Client: My target is the cyanobacterial nitrogen regulatory protein P-II: MKKITAIIRSHKLEEVKTTLINSGVIGLTVSDMRQFGRFKKQEILYRGAEYTIDFVNRIKLEIIVDEHQVSSLLDALVNSASTGEIGDGKIFISPINEIVRIRTGETNIEAI

My starting design is a 63-residue minibinder: GDIEDLSEEEKEALFDVIEDYSDENPGSEATFESLLEYGFEKIKENPNSEAIKTFLSAIEKLA

Modelled complex:
């Protein structure tokens, strides 16, 4: 089992969601994210000014998938989320060692 | 300049470049000079990028 985590542009959510549903994804977690970035201006001897960029909104999508689906879902995600510009986001693929259904305590495939 | 003087589009472009720079340069500090140099490299690769043009405008306002 793998988890796919995609951080995408907020305005791409509906296109990506439709693509994933059409690919047979039945469980999708959507989260609103607020992100910030920092950098320093180092021209001034007595202080380096630090700039903080606040409240850049992104969407986080998480899905649990069979390993055999990862390659096709990754292609679908990239094609539907991309604008071709810097800042399109990132996709993380991570292994899932164990899944536990809270209601029953069932683990792994029985917990799905 | 000041962050408050930037439009929302300019703030977003600046963040996007910071994030991409950090991904390509893990462990490196994001500075005015390193981000500006990175932006110039990216505009050479894609001269028509509106995102990079907006970033360059934003960082110039903060200069």
């Amino acid at each position: 089992m793998k988890k796919i985590t995609a951080i995408i542009r907020s305005h791409k959510l509906e296109e990506v969601k439709t693509t994933l549903i059409n690919s047979g994804v039945i469980g999708l977690t959507v989260s609103d994210m607020r992100q910030f970035g920092r950098f320093k201006k180092q021209e001034i001897l007595y202080r380096g000014a630090e700039y903080t960029i606040d409240f850049v909104n992104r969407i986080k999508l998480e899905i649990i998938v069979d390993e055999h689906q990862v390659s096709s879902l990754l292609d679908a995600l990239v094609n539907s989320a991309s604008t071709g510009e810097i800042g399109d986001g990132k996709i993380f693929i991570s292994p899932i060692n164990e899944i536990v259904r809270i209601r029953t305590g069932e683990t792994n495939i029985e917990a799905i | 300049g000041d962050i408050e003087d930037l439009s929302e589009e300019e703030k977003e472009a600046l963040f996007d470049v910071i994030e991409d720079y950090s991904d390509e340069n893990p462990g490196s500090e994001a500075t005015f000079e390193s981000l500006l140099e990175y932006g110039f490299e990216k505009i050479k690769e894609n001269p028509n990028s509106e995102a990079i043009k907006t970033f360059l405008s934003a960082i110039e306002k903060l200069a």

How does it sit?

Consultant: This helical binder has no reliably predicted position on the target. All the structures and binding changes here are computed by a model, not measured.

Client: The start is our running best, and all edits are to the binder. Is asparagine in place of Glu12, with alanine in place of Leu62, an improvement or a regression?

Consultant: Neither; predicted binding is on par. Asn12, in the first helix, meets target Val56, while Ala62, in the third, grazes target Phe39 and Tyr51. These small contacts bring no advantage, so the start stays.

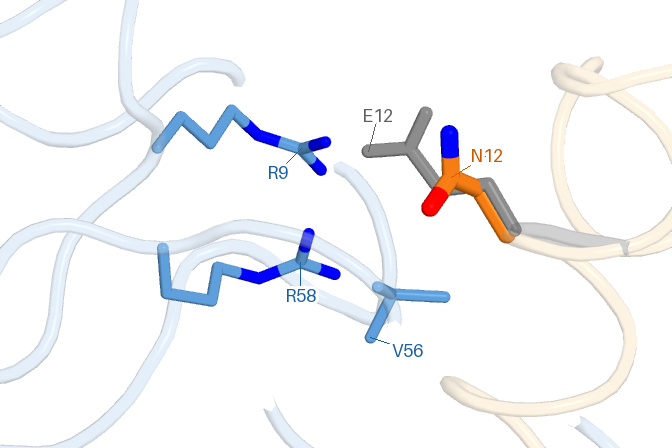
Asparagine in place of Glu12 near target Arg9, Val56 and Arg58, with the old side chain gray, the new one orange and target residues blue. Each close-up shows one of several predicted models, with close polar atoms joined by dashes; a bond that most other predictions lack is treated as absent in the text.

Client: Frankly, is leucine in place of Gly1, with lysine in place of Ala51, bad news for binding?

Consultant: Yes, predicted binding suffers. The edits lie at the chain's tip and in the third helix, but without a settled pose, no contact explains the drop.

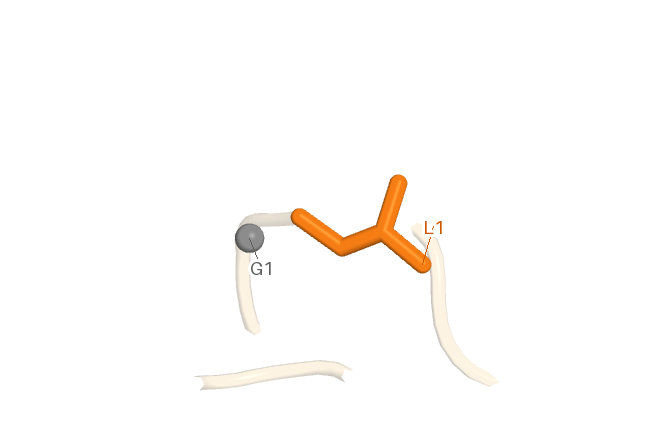
Leucine in place of Gly1, with the old binder overlaid on the new pose and no target residue close enough to draw.

Client: Rank alanine in place of Val17, with arginine in place of Glu19, against the running best.

Consultant: The running best is predicted to bind more strongly. The first helix loses some hydrophobic bulk and has a charge reversed, and its placement remains uncertain.

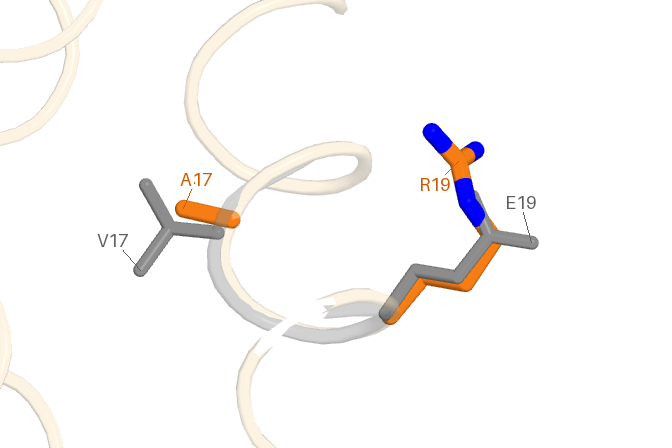
Arginine in place of Glu19 and alanine in place of Val17, with the old binder overlaid on the new pose and no target residue close enough to draw.

Client: If arginine in place of Glu29 and isoleucine in place of Phe32 were the only differences, would binding remain the same?

Consultant: Yes, about the same in the prediction. Neither the loop's reversed charge nor the second helix's smaller side chain establishes a dependable interface.

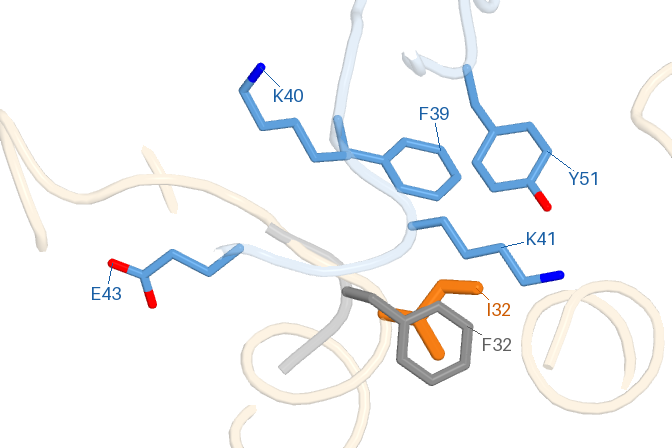
Isoleucine in place of Phe32 near target Phe39, Lys40, Lys41, Glu43 and Tyr51.

Client: Would proline in place of Glu12, with tryptophan in place of Phe15, hurt the binder's grip?

Consultant: Yes, the modelled grip weakens. Proline may disturb the first helix because it cannot donate a backbone hydrogen bond, though there is no trustworthy pose to inspect.

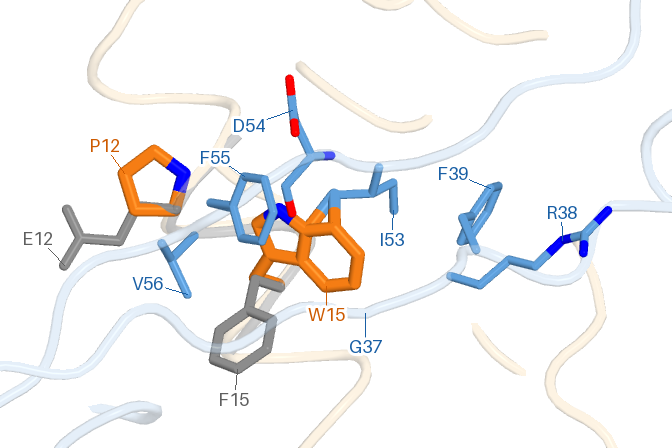
Tryptophan in place of Phe15 and proline in place of Glu12, near target residues including Phe39, Ile53 and Val56.

Client: How does arginine in place of both Glu12 and Leu62 stack up?

Consultant: Roughly level in predicted binding. The added positive charge leaves the binder still without a definite seat.

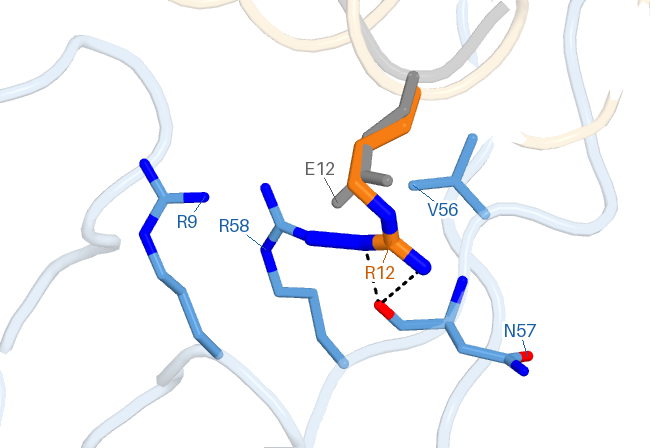
Arginine in place of Glu12 near target Arg9, Val56, Asn57 and Arg58.

Client: Is threonine in place of Glu19, with histidine in place of Glu33, an improvement or a regression?

Consultant: A predicted regression. The first and second helices each lose a negative charge, but the pose is too uncertain to say why that might matter.

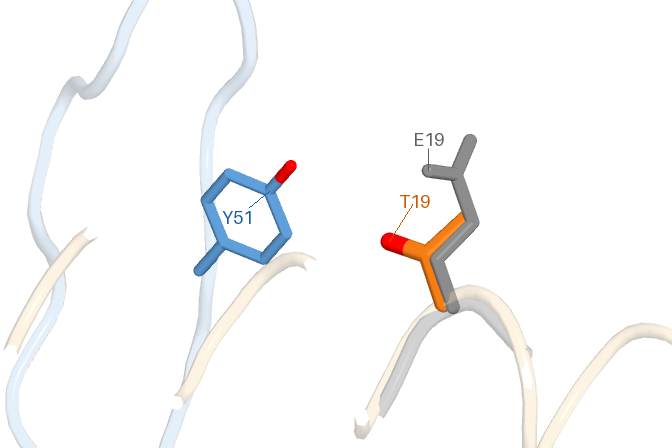
Threonine in place of Glu19 with target Tyr51, the old binder overlaid on the new pose.

Client: Is alanine in place of Glu12, with tryptophan in place of Phe15, bad news?

Consultant: No, the prediction is neutral. Trp15 hydrogen-bonds to target Gln35 and lies against it, Phe36, Gly37 and Phe55, which Ala12 also touches. Alanine fares better than proline did alongside the same tryptophan, plausibly because it suits a helix. The start remains the running best.

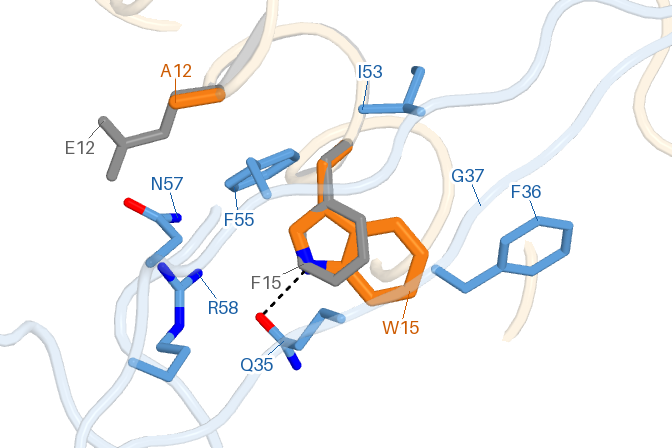
Tryptophan in place of Phe15 and alanine in place of Glu12, near target residues including Gln35, Phe36, Gly37 and Phe55.

Client: Rank phenylalanine in place of Asp16, with leucine in place of Tyr38, against the running best.

Consultant: The variant is predicted to bind far more strongly and becomes the running best. Phe16, in the first helix, now nestles against target Arg58, Ile86 and Gly87. A ring can cover hydrophobic surface and lie along arginine, so it may anchor the pose. Leu38, in the second helix, makes no lasting target contact, but could help through the fold.

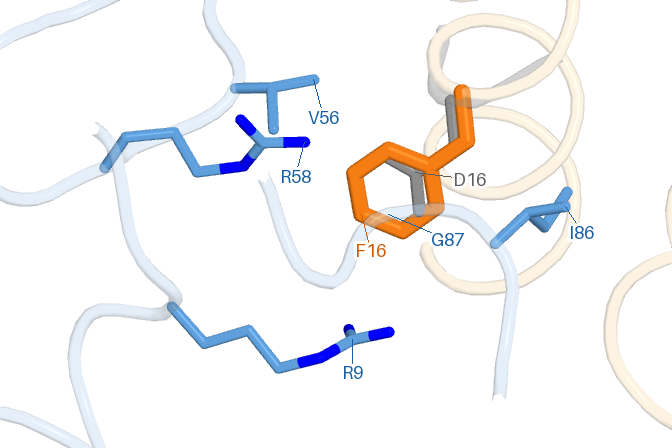
Phenylalanine in place of Asp16 near target Arg9, Val56, Arg58, Ile86 and Gly87.

Client: With aspartate in place of Phe16 and tyrosine in place of Ile18, would binding remain the same?

Consultant: No, predicted binding falls sharply. The pose becomes unreliable, taking with it Phe16's contacts and those of Ile18 with target Gly37 and Phe39. That fits an anchoring role for Phe16, though the bulky tyrosine could also crowd the target's strand.

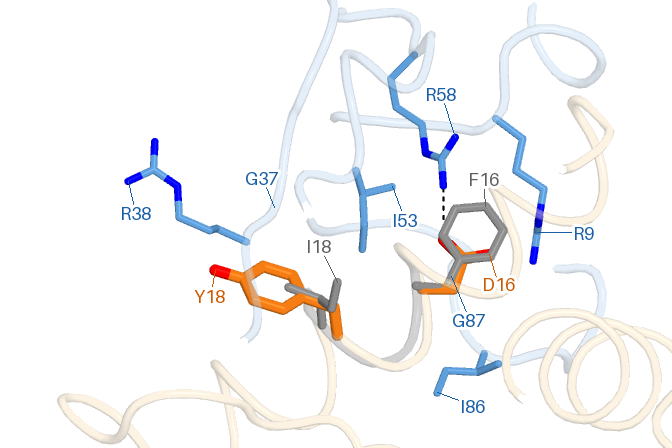
Aspartate in place of Phe16 and tyrosine in place of Ile18, near target residues including Gly37, Arg58 and Ile86.

Client: Would tyrosine in place of Glu19, with methionine in place of Phe32, hurt the grip?

Consultant: Yes, severely, the model predicts. In the running best, Glu19 forms salt bridges with target Arg58 and Lys90 and a hydrogen bond with Gln35. Phe32 rests against target Phe39 and Lys41, with a backbone hydrogen bond to Lys40. The variant gives up both the charge and that ring, and has no clear pose.

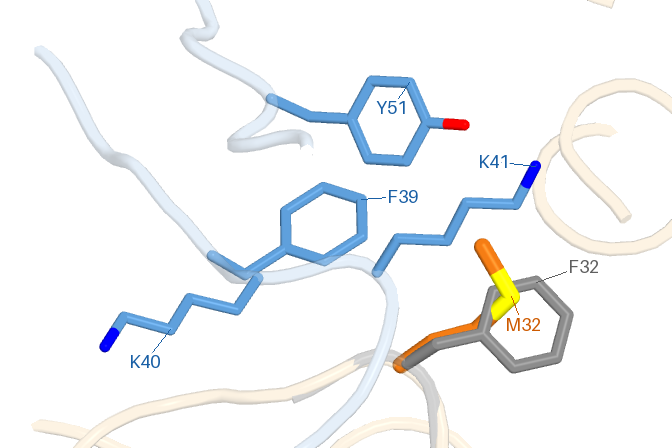
Methionine in place of Phe32 near target Phe39, Lys40, Lys41 and Tyr51.

Client: How does lysine in place of Glu19, with glutamate in place of Asp23, stack up?

Consultant: Far behind in predicted binding. The pose is lost, along with the salt bridges from Glu19 and the one between Asp23 and target Lys90. Glu23 keeps its charge, whereas Lys19 would face positive neighbours, so repulsion is a likely but unisolated cause.

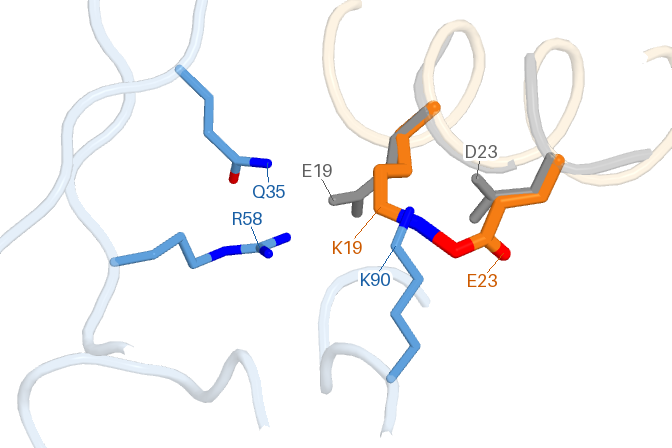
Lysine in place of Glu19 and glutamate in place of Asp23, overlaid on the earlier pose beside target Gln35, Arg58 and Lys90.

Client: Is isoleucine in place of Leu14, with phenylalanine in place of Leu62, an improvement or a regression?

Consultant: A predicted improvement, and both edits carry forward. Ile14 keeps leucine's contacts with target Phe39 and Ile53. Phe62 gives up a backbone hydrogen bond to target Tyr51 but touches both that ring and Phe39, which binder Ile59 now reaches too. A fuller aromatic cluster may explain the gain.

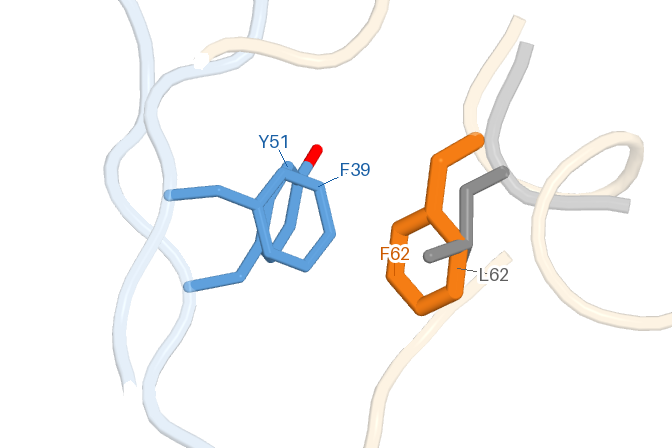
Phenylalanine in place of Leu62 near target Phe39 and Tyr51.

Client: Is aspartate in place of Glu8, with isoleucine in place of Phe16, bad news?

Consultant: Yes, computed binding suffers. Position 8 has no persistent target contact either way. Ile16 still touches target Ile86 and Gly87 but misses Arg58, and the third helix loses contacts with target Glu85 and Ile86. Hydrophobicity alone may not replace the ring's reach.

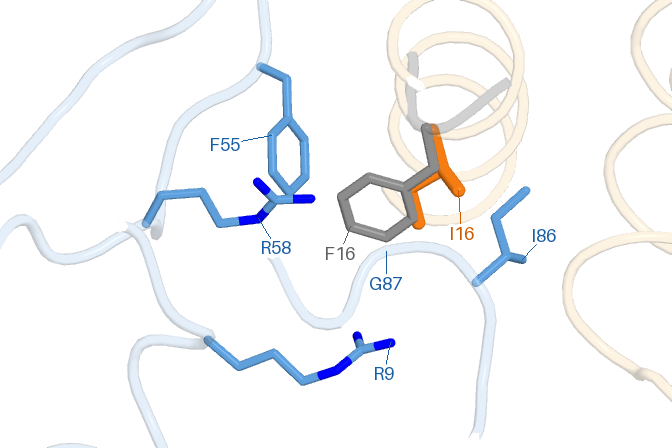
Isoleucine in place of Phe16 near target Arg9, Phe55, Arg58, Ile86 and Gly87.

Client: Rank glutamine in place of Ile18, with tryptophan in place of Phe32, against the running best.

Consultant: The running best is predicted to be much stronger. Polar Gln18 only brushes target Gly37 and Arg38, where isoleucine fits closely. Trp32 keeps target Phe39 and the backbone bond to Lys40 but loses Lys41. Binder Glu29 also loses its salt bridge to target Arg38, and binder Glu33 approaches the like-charged target Glu43. Either edit could be unsettling this edge.

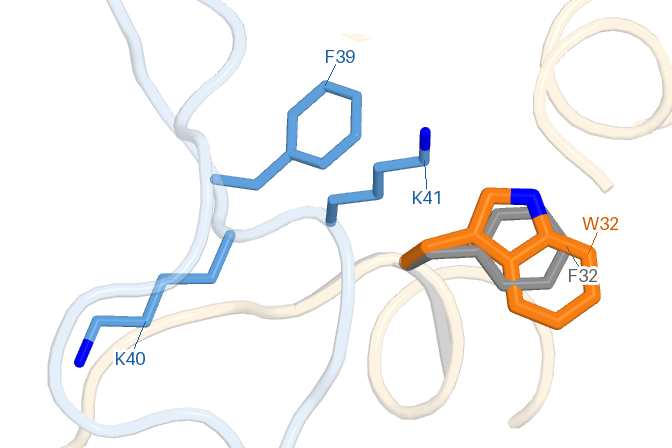
Tryptophan in place of Phe32 near target Phe39, Lys40 and Lys41.

Client: With glutamine in place of both Lys11 and Lys42, would binding remain the same?

Consultant: No, it is expected to increase, making this the running best. Gln11, in the first helix, settles against target Ile53, which lysine only skims, and binder Phe15 gains contact there too. Gln42, in the second helix, largely withdraws from target Ile86. Shedding positive charge may also suit a site rich in arginine and lysine.

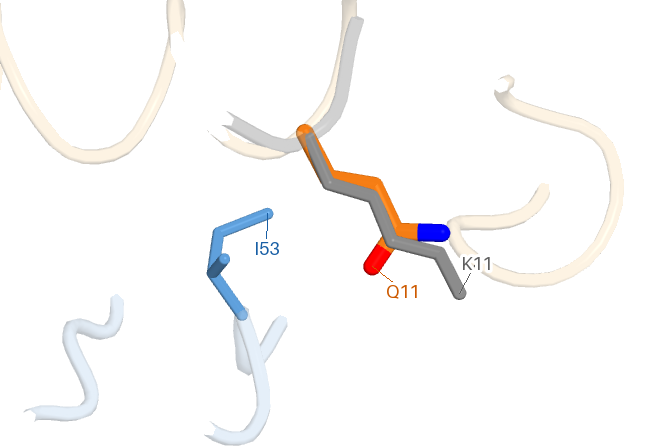
Glutamine in place of Lys11 near target Ile53.

Client: Would leucine in place of Ile14, with threonine in place of Ala51, hurt the grip?

Consultant: Yes, the predicted grip weakens. Leu14 retains target Phe39 and Ile53, but binder Gln11 and Glu12 lose their contacts. Thr51 keeps target Ile86 and loses Glu85, as does binder Glu50's backbone hydrogen bond. A branched side chain may fit poorly against that loop, though both edits could contribute.

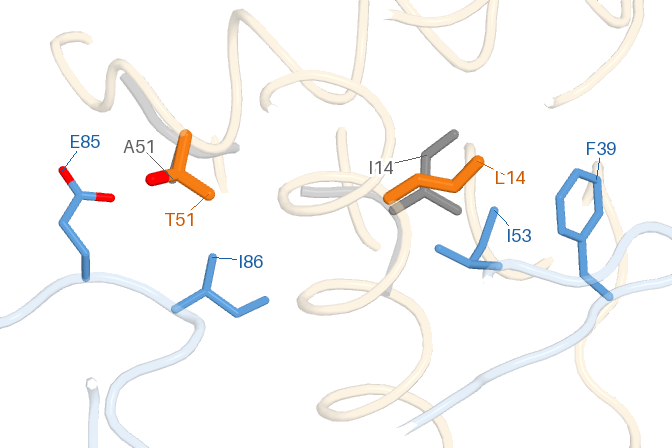
Leucine in place of Ile14 and threonine in place of Ala51, near target Phe39, Ile53, Glu85 and Ile86.

Client: How does proline in place of Ala30, with leucine in place of Phe62, stack up?

Consultant: Behind in predicted binding. Pro30, in the loop, preserves alanine's contact with target Phe39 and backbone bond to Lys40. Leu62 keeps target Tyr51, but it and binder Ile59 both lose Phe39. That again suggests the aromatic cluster matters, without clearing proline.

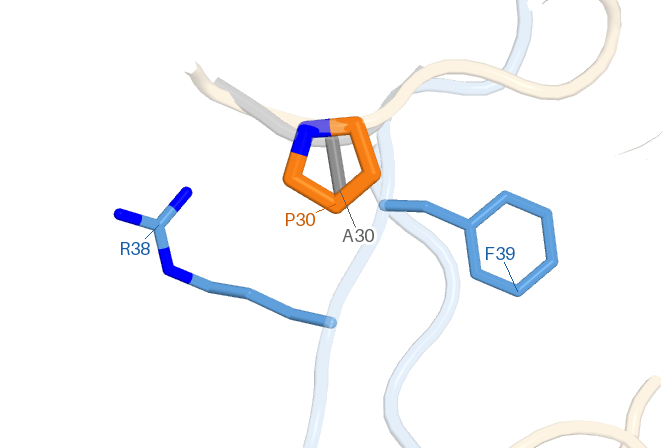
Proline in place of Ala30 near target Arg38 and Phe39.

Client: Which design is best overall?

Consultant: The one carrying Gln11, Ile14, Phe16, Leu38, Gln42 and Phe62, with a confidently modelled interface and far stronger predicted binding than the start: GDIEDLSEEEQEAIFFVIEDYSDENPGSEATFESLLELGFEQIKENPNSEAIKTFLSAIEKFA

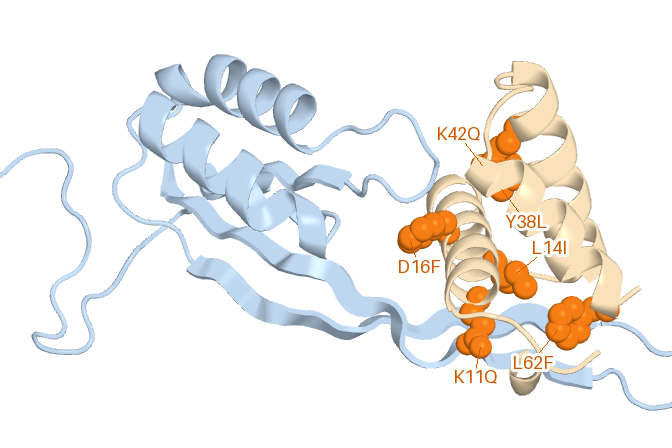
The final complex, with the target pale blue, the binder pale orange and side chains that differ from the start as orange spheres.

Client: What does this target want from a binder?

Consultant: The predictions favor hydrophobic coverage flanked by acidic side chains. Binder Phe16 spans target Arg58, Ile86 and Gly87, while Ile14, Phe15 and Ile18 cover the strands around target Gly37, Phe39 and Ile53. Binder Phe32 and Phe62 gather around target Phe39, and the backbone at binder positions 30 and 32 bonds to target Lys40. Binder Glu19, Asp23 and Glu29 pair with target Arg58, Lys90 and Arg38 respectively.

They also favor neutral glutamine at binder positions 11 and 42, and a small alanine at 51. Since the edits come in pairs, individual blame is tentative, but the predictions argue against losing the ring at 16 or 62, removing the negative charge at 19, putting bulky or polar residues at 18, replacing Phe32 once the binder is seated, or placing proline at 12.